The target was a 2Fe-2S ferredoxin-type domain-containing protein from Chitinophagaceae.

Target sequence: MYQIKVKFEQVGRSPVVLHQVAASQSLLDICLDNGIELQHKCGASCACSTCHLYVVTGMAFLSGITSREEDFIERAENPRPESRLGCQCTLLPGTGELEIMVPDQQQFVQEEEGILL

Starting antibody Fv (H: marks heavy-chain and L: light-chain residues, numbered sequentially; unprefixed residues are the target's): VH: DVQLQESGPSLVKPSQTLSLTCSVTGDSITNSFWSWIRKFPGNRLEYMGYVAYDGETQYNPSLKSRISITRDTSKNQYYLDLNSVTTEDTATYYCANLFFDYWGQGTLVTVSA VL: DIVLTQSPATLSVTPGNSVSLSCRASQSIRSLLHWYQQKSHESPRLLIKATSLLESGIPSRFSGSGSGTDFTLSINSVETEDFGMYFCQQDYELPFTFGGGTKLEIK

Folding the sequences together gives this model.
């Protein structure tokens, strides 16, 4: 079982601590199941960068990053070396603790439809 | 504030078991993960392992056959047992949380005949 | 195991000057590198998480940079309370490991 501290870049949003999180789930699914909004336009298929988050501590407890994930991270807003895609981060078997940062989701009008709206 | 305090013997004979206690105040040990770290003469730090809030453990593989980390939630304490010590286990032992943002004061344990 | 190599082993500085401390990892740890200060007879204190995230209560003269294998802790205008040992630590993979330390001392 895992404990996950979720911090937010959005100003004024308090951290959330998720307790007793089962292994073998993605960080995206964990966020959604706990009412934490995280964009996922491609339906978690690793074909976009909208489920982008930062791993502050506990990378050792997540499935390894692939070159496909790295390619899509480069397209995210403000990519960093600690960037991961939430749909590609699966909790490994075992127990541990993570701290993640959810970026400020600045695309409130969705960039792909900015002109159409 | 969370505070951690190590206690136990300062001298242990070779081949014996080194046993230490960490007393935690300011939070319940069931709310976090708790670690042991040691600092050898010459300033080398070694992560030893941790115990989860539900009692599951993770140990440094270099110590796996000798180390045991346990807890007593009613006393708000967790423990280190290191079996079959040698003089190379002489170190300052620290308790800390999993990611080492809260540390105890440390306790020097000397292993000597 | 991931080896963290800190350099220099000892760094002598006059208060008011700036310094940089190096930590090099034996393989990429991305940004999962953390910095600690330990003064004589005290416990380690966390300064910086994830390369550059300054902990609450830590003076802004401390900063961190780097990624991959090469990391730097910078202290702008060193003050007398800054002297002591500095350790880097990674949690990119188990077991967690620490660097050998850099002693910052008065010149």
């Amino acid at each position: 079982m895992y404990q996950i501290k979720v911090k937010f870049e959005q100003v004024g949003r308090s951290p959330v601590v998720l307790h007793q999180v089962a292994a073998s789930q993605s960080l995206l699914d964990i966020c959604l199941d706990n009412g934490i909004e995280l964009q996922h336009k491609c339906g978690a298929s690793c074909a976009c960068s909208t489920c982008h988050l930062y791993v502050v501590t506990g990378m050792a407890f997540l499935s390894g990053i692939t070159s496909r994930e790295e390619d899509f991270i480069e397209r995210a807003e403000n990519p960093r070396p600690e960037s991961r895609l939430g749909c590609q981060c699966t909790l490994l078997p075992g127990t541990g603790e993570l701290e993640i940062m959810v970026p400020d989701q600045q695309q409130f009008v969705q960039e792909e439809e900015g002109i159409l709206l | 504030d969370v505070q951690l305090q190590e206690s136990g013997p300062s001298l242990v004979k070779p081949s014996q078991t080194l046993s230490l206690t960490c007393s935690v105040t300011g939070d319940s040990i069931t709310n976090s993960f708790w670690s042991w770290i040691r600092k050898f003469p010459g300033n080398r730090l070694e992560y030893m392992g941790y115990v989860a809030y539900d009692g599951e453990t993770q140990y440094n593989p270099s110590l796996k056959s000798r180390i045991s980390i346990t807890r007593d939630t009613s006393k708000n304490q967790y423990y280190l047992d290191l079996n079959s010590v040698t003089t190379e286990d002489t170190a300052t032992y620290y308790c800390a949380n999993l990611f080492f943002d809260y540390w105890g004061q440390g306790t020097l344990v000397t292993v000597s005949a | 195991d991931i080896v963290l190599t800190q350099s220099p082993a000892t760094l002598s500085v006059t208060p008011g000057n700036s310094v940089s401390l190096s930590c090099r990892a034996s393989q990429s740890i991305r940004s999962l590198l953390h910095w600690y200060q330990q003064k004589s007879h005290e416990s380690p204190r966390l300064l910086i998480k994830a390369t550059s995230l300054l902990e609450s209560g830590i003076p802004s003269r401390f900063s961190g940079s780097g990624s991959g294998t090469d990391f730097t802790l910078s202290i702008n205008s060193v003050e007398t309370e800054d002297f002591g040992m500095y350790f880097c630590q990674q949690d990119y993979e188990l077991p967690f490991t620490f660097g050998g330390g850099t002693k910052l001392e008065i010149k």

None of these binders was made or assayed, and all structures and binding effects are predictions.

Design 1 combined H:Ala52Phe, L:Tyr92Lys and L:Leu94Ala. H:Ala52 had rested against Thr95, L:Tyr92 had touched Met59 and shared a backbone hydrogen bond with Ala60, and L:Leu94 had grazed Ala60 and Phe61. Predicted binding came out far weaker than for the reference, the best design so far and initially the starting antibody. No reliable complex emerged to show why.

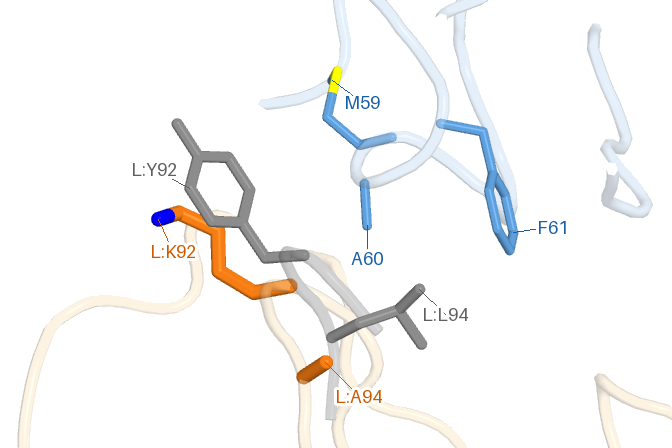
L:Tyr92Lys and L:Leu94Ala near Met59, Ala60 and Phe61, with old side chains gray, new ones orange and target residues blue. Each close-up shows one of several predicted models, with close polar atoms joined by dashes; the description keeps to bonds found in a majority of the models.

Design 2 carried H:Ser32Ile, H:Tyr50Trp and L:Ser31Asn. H:Ser32 had brushed Glu97, and L:Ser31 had hydrogen-bonded to Glu82. H:Tyr50, in CDR-H2, had lain against Phe61, Thr95 and Gly96, hydrogen-bonding to the Thr95 backbone. Versus the reference, it was predicted to bind far worse. Its placement was uncertain; losing the tyrosine hydroxyl may have contributed.

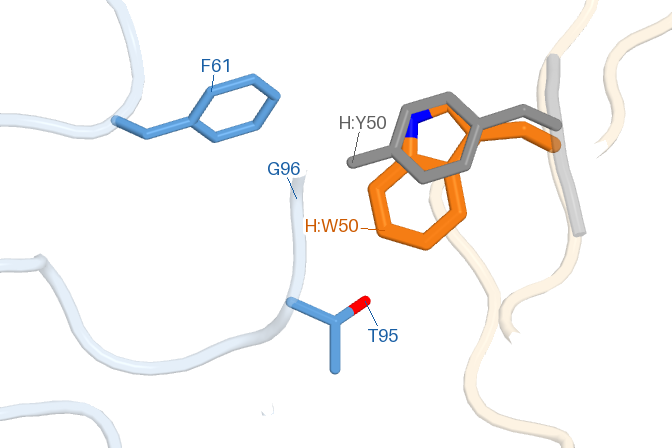
H:Tyr50Trp beside Phe61, Thr95 and Gly96.

Design 3 introduced L:Asp91Glu in CDR-L3, where the aspartate had touched Thr57 and hydrogen-bonded to the Gly58 and Ala60 backbones. Predicted affinity rose, making this the reference. The longer glutamate only skimmed those residues, but H:Glu56 gained a hydrogen bond to the Met1 backbone, L:Leu94 met Phe61 and L:Phe96 met Ala60. H:Phe33 lost Gln3 and Thr95, and L:Ser31 its bond to Glu82. The benefit perhaps came from a resettling of the whole interface.

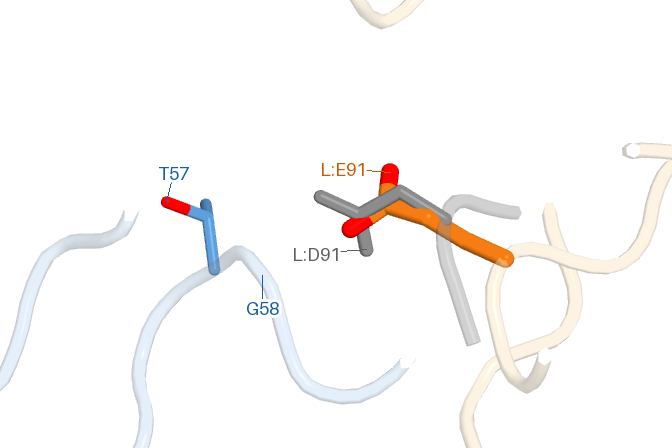
L:Asp91Glu beside Thr57 and Gly58.

Design 4 made H:Leu98Ala and H:Phe99Ile in CDR-H3, plus L:Leu94Ile. All three original residues had touched Phe61, with H:Leu98 also reaching Glu97 and H:Phe99 reaching Thr57. Modelled binding came out far weaker than for the reference. No dependable pose was found, possibly because smaller or differently branched side chains covered Phe61 poorly.

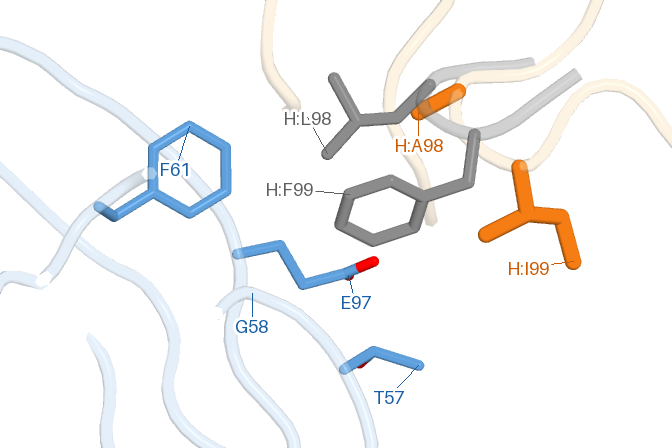
H:Phe99Ile and H:Leu98Ala, overlaid on the reference pose, with Thr57, Phe61 and Glu97.

Design 5 brought together H:Tyr53Phe, L:Tyr92Arg and L:Glu93Leu. H:Tyr53 had touched Gln3 and hydrogen-bonded to Gln20, L:Tyr92 had leaned on Met59, and L:Glu93 had grazed Ala60. Against the reference, it bound far worse in the prediction. The complex was unresolved, though arginine plausibly made a poorer partner for nonpolar Met59 than an aromatic ring did.

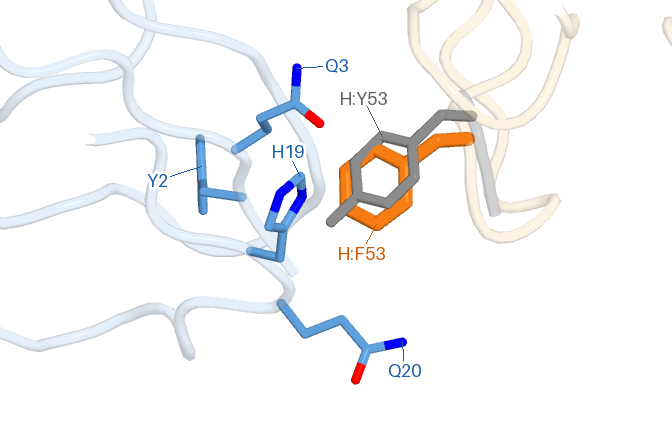
H:Tyr53Phe near Gln3 and Gln20.

Design 6 enlarged three side chains through H:Phe33Trp, H:Leu98Tyr and H:Phe99Tyr. H:Phe33, in CDR-H1, had covered Gly96 and Glu97, while the other two had shared Phe61. Expected affinity fell steeply. Crowding was a possible cause, but there was no trustworthy structure to check.

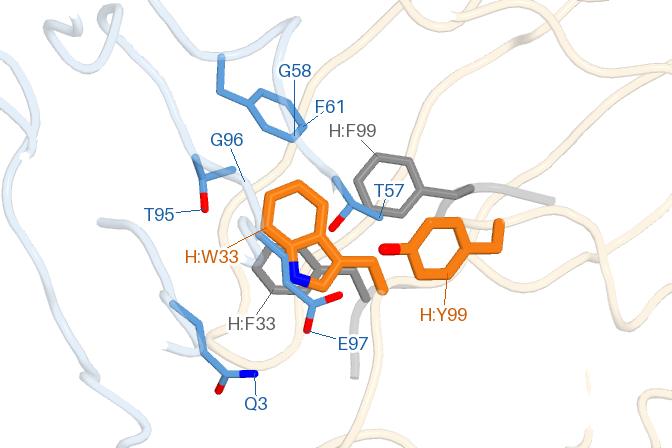
H:Phe99Tyr and H:Phe33Trp, overlaid on the reference pose, with Thr57, Phe61, Gly96 and Glu97.

Design 7 tested H:Ala52Phe alone, at a CDR-H2 position that had only lightly met Thr95 in this reference. Predicted binding came out far weaker. This one mutation was enough to leave the pose uncertain, suggesting that there was room for a methyl group but not a ring.

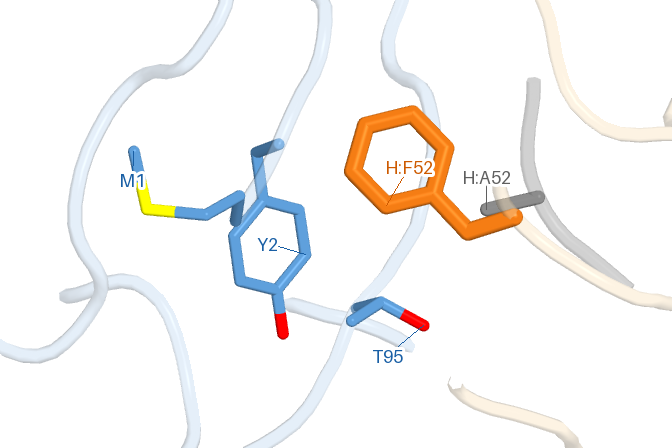
H:Ala52Phe near Met1, Tyr2 and Thr95.

Design 8 contained H:Leu98Met, L:Tyr92Lys and L:Glu93Gln. The original residues had touched Phe61 and Glu97, Met59, and (faintly) Ala60, respectively. Versus the reference, it was computed to bind far worse, and it had no settled placement. As in designs 1 and 5, a positive charge had replaced the ring beside Met59, although never as the only mutation.

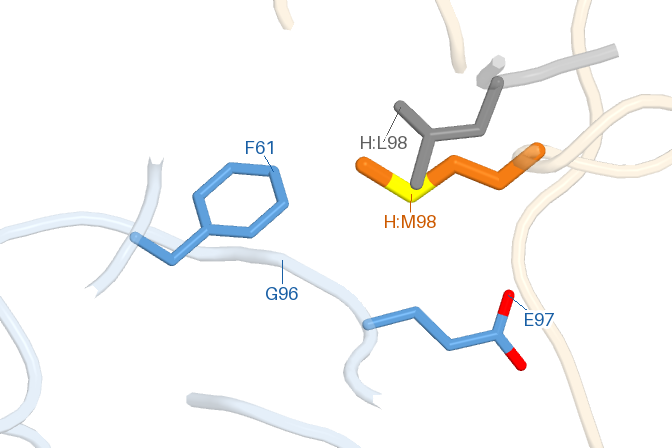
H:Leu98Met beside Phe61, Gly96 and Glu97.

Design 9 used L:Arg30Phe, L:Tyr92Trp and L:Phe96Leu. L:Arg30, in CDR-L1, had formed a salt bridge with Glu70 and a hydrogen bond to the Pro81 backbone; L:Tyr92 had contacted Met59, and L:Phe96 had contacted Ala60. Predicted affinity dropped sharply. No credible complex was obtained, but phenylalanine could have supplied neither of arginine's polar interactions.

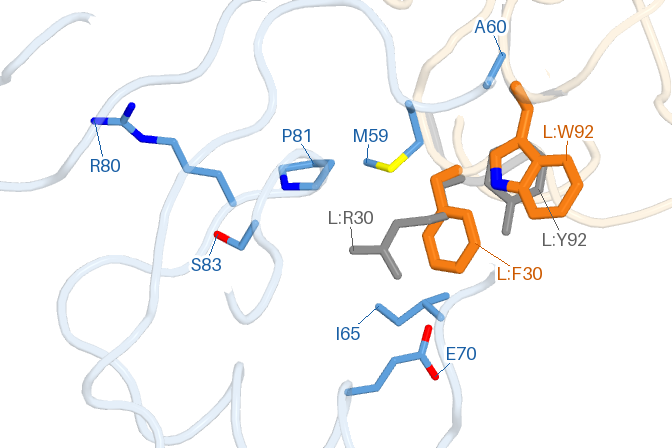
L:Arg30Phe and L:Tyr92Trp, overlaid on the reference pose, with Met59, Glu70 and Pro81.

Design 10 combined H:Glu56Ile, L:Arg30Tyr and L:Ser31Ile. H:Glu56 had touched Met1 and Thr95 and bonded to the Met1 backbone, L:Arg30 had held Glu70 and Pro81, and L:Ser31 had adjoined Pro81. Modelled binding came out far weaker than for the reference. The pose was unreliable, perhaps because polar anchors had been removed from both chains.

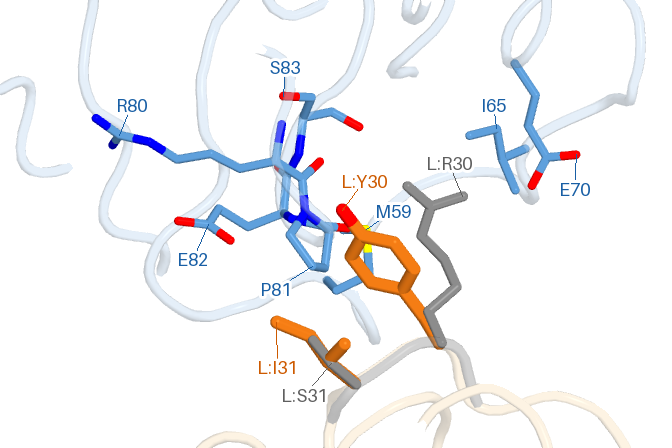
L:Arg30Tyr and L:Ser31Ile, overlaid on the reference pose, with Glu70, Pro81 and Glu82.

Design 11 made only L:Arg30Lys, at the residue linking Glu70 and the Pro81 backbone. Versus the reference, it was predicted to bind far worse, again without a convincing pose. Since lysine kept the charge, the position probably needed the reach and multiple hydrogen-bond donors of arginine's guanidinium group.

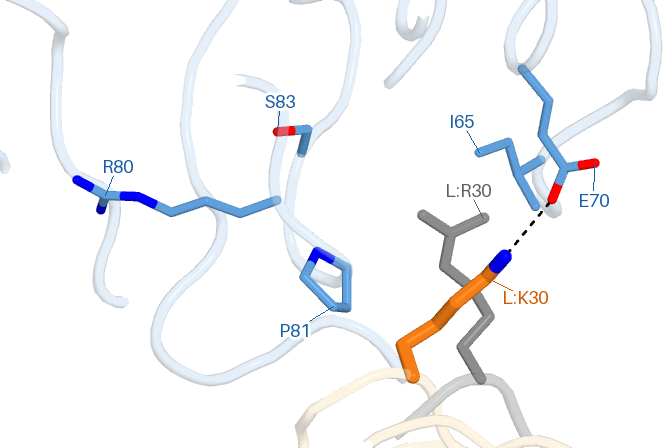
L:Arg30Lys near Glu70 and Pro81.

Design 12 carried H:Tyr53Phe, H:Phe99Ser and the reversion L:Glu91Asp. H:Tyr53 had touched Gln3 and bonded to Gln20, H:Phe99 had lain against Thr57 and Phe61, and L:Glu91 had skimmed Thr57, Gly58 and Ala60. Predicted affinity rose, and all three mutations entered the reference.

H:Phe53 sat against Met1 and Gln20, whereas H:Ser99 merely grazed Glu97. L:Asp91 touched Thr57 and hydrogen-bonded to the backbone from Gly58 to Ala60, and H:Phe33 added Tyr2, Gln3 and Thr95. These gains may have outweighed losing the H:Phe99 ring and the contacts gained in design 3, but no single mutation could be credited.

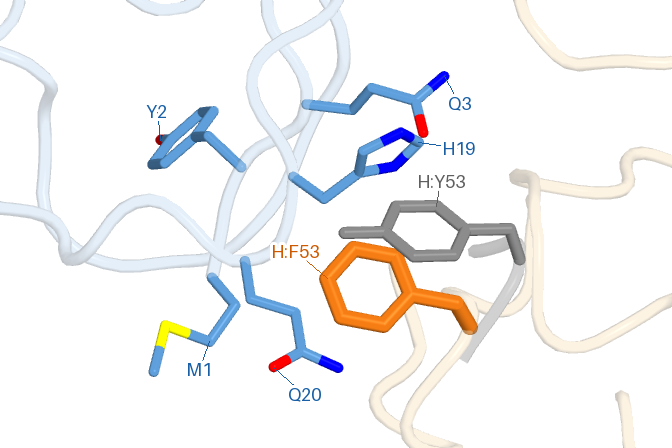
H:Tyr53Phe near Met1, Gln3 and Gln20.

Design 13 introduced H:Glu56Thr, L:Arg30Asn and L:Leu94Met. H:Glu56 had touched Thr95, L:Arg30 had lain against Ile65 and Pro81 while pairing with Glu70, and L:Leu94 had brushed Ala60 and Phe61. Computed binding came out far weaker than for the reference. The arrangement was uncertain, but short, neutral asparagine could not have kept the salt bridge.

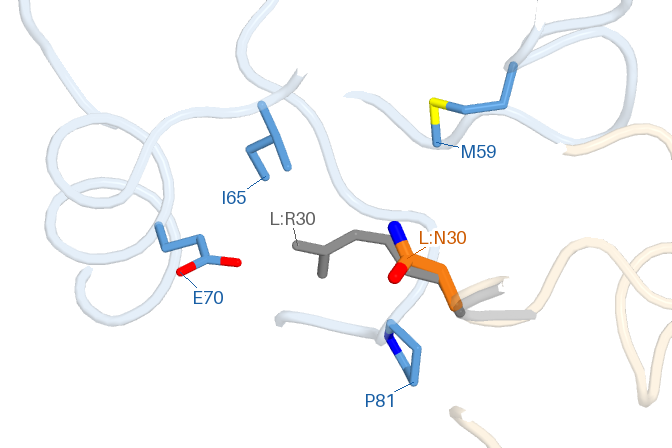
L:Arg30Asn near Ile65, Glu70 and Pro81.

Design 14 made L:Leu32Tyr alone, in CDR-L1, where leucine had touched Thr57 and Met59. Versus the reference, it was predicted to bind worse. The tyrosine hydrogen-bonded to the Val55 backbone and touched Val55, Met59 and Glu82, but left Thr57. H:Phe33 also lost Tyr2, L:Ser31 its packing against Glu82, and framework residue L:Lys49 its contact with Val56. In this background, fitting the ring apparently cost more than the new bond returned.

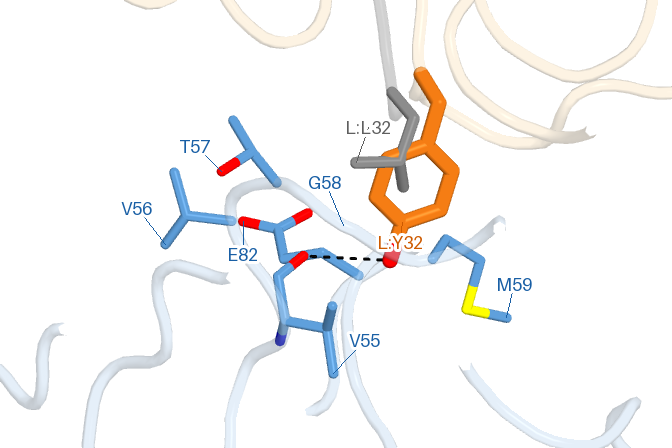
L:Leu32Tyr beside Val55, Thr57, Met59 and Glu82.

Design 15 combined H:Phe33Arg, H:Tyr50Thr and H:Asp54Val. H:Phe33 had spanned Tyr2, Gln3 and Thr95 through Glu97, H:Tyr50 had covered Phe61, Thr95 and Gly96, and H:Asp54 had grazed Met1. Expected affinity fell heavily. No firm pose remained, plausibly because both rings covering the Thr95–Glu97 strand were gone.

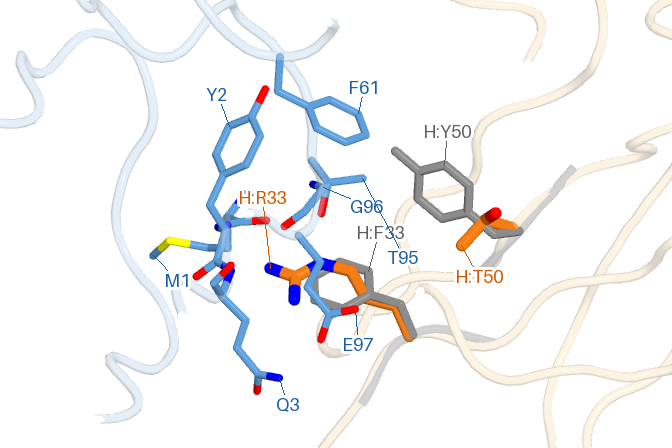
H:Phe33Arg and H:Tyr50Thr, overlaid on the reference pose, with Phe61, Thr95, Gly96 and Glu97.

Design 16 carried H:Phe33Trp, L:Arg30Asp and L:Ser31Arg. H:Phe33 had covered that same strand, L:Arg30 had paired with Glu70, and L:Ser31 had hydrogen-bonded to Glu82. Predicted binding came out far weaker than for the reference. The complex could not be placed reliably; repulsion between the new aspartate and Glu70 was one possible cause.

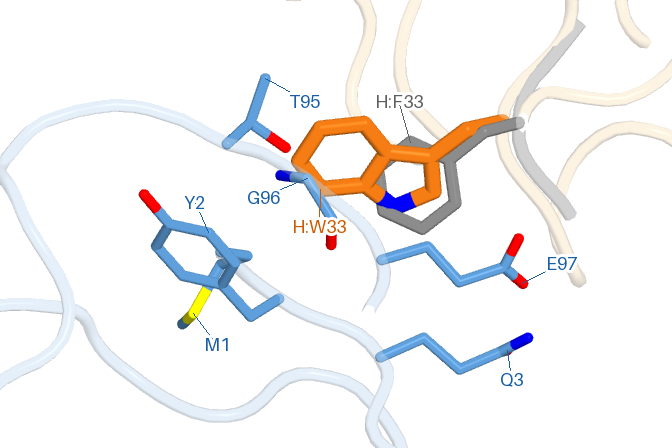
H:Phe33Trp, overlaid on the reference pose, with Gln3, Thr95, Gly96 and Glu97.

Design 17 joined the reversion H:Ser99Phe with L:Leu32Tyr and, in CDR-L2, L:Leu53Arg. H:Ser99 had grazed Glu97, L:Leu32 had touched Thr57 and Met59, and L:Leu53 had rested on Val56. Versus the reference, it was predicted to bind better, and all three mutations were kept.

H:Phe99 lay against Thr57, Gly58 and Phe61, L:Tyr32 bonded to the Val55 backbone and touched Met59 and Glu82, and L:Arg53 only brushed Val56. H:Glu56 regained the Met1 backbone, L:Leu94 regained Phe61 and L:Ser31 met Pro81, while H:Phe33 lost Tyr2 and Gln3 and H:Phe53 lost Met1. The restored ring may have supplied the Thr57 contact that design 14 gave up, although the mutations' contributions were not separated.

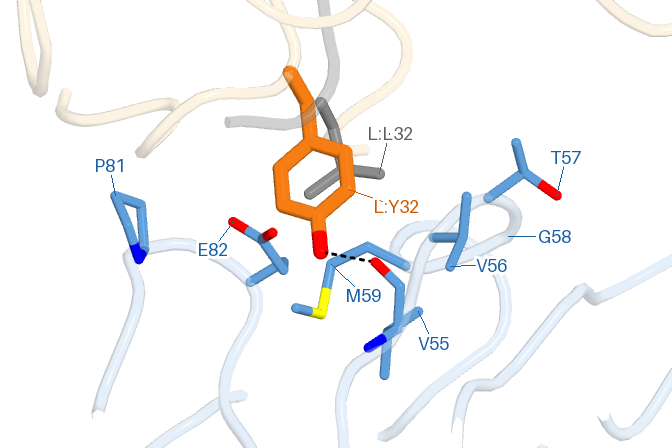
L:Leu32Tyr beside Val55, Met59 and Glu82.

Design 17 was the best overall, with a confidently modelled interface and far stronger predicted binding than the start. It differed from the start by H:Tyr53Phe, L:Leu32Tyr and L:Leu53Arg.

Final sequence: VH: DVQLQESGPSLVKPSQTLSLTCSVTGDSITNSFWSWIRKFPGNRLEYMGYVAFDGETQYNPSLKSRISITRDTSKNQYYLDLNSVTTEDTATYYCANLFFDYWGQGTLVTVSA VL: DIVLTQSPATLSVTPGNSVSLSCRASQSIRSYLHWYQQKSHESPRLLIKATSRLESGIPSRFSGSGSGTDFTLSINSVETEDFGMYFCQQDYELPFTFGGGTKLEIK

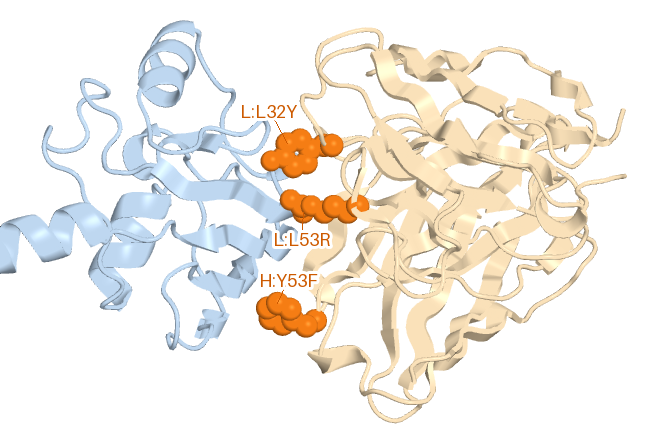
The final complex, with the target pale blue, the binder pale orange and side chains that differ from the start as orange spheres.

For this target, the predictions favored nonpolar cover around Phe61 from H:Tyr50, H:Leu98, H:Phe99 and L:Leu94, with H:Phe33 and H:Tyr50 over the Thr95–Glu97 strand and L:Tyr92 against Met59. The favored polar anchors were L:Arg30 for Glu70 and Pro81, and hydrogen bonds to exposed backbone from H:Tyr50, H:Glu56 and L:Tyr92. L:Tyr32 added another, but appeared in an improved design only alongside H:Phe99 and L:Arg53. Either acidic residue could serve at L:91, and H:53 did not require a hydroxyl.

The clearest things to avoid were a bulky ring at H:52 and replacement of L:Arg30, even by lysine. Every design altering H:Phe33, H:Tyr50, H:Leu98 or L:Tyr92 also had far weaker predicted binding, but those mutations always came in groups, so the case for keeping each was less direct.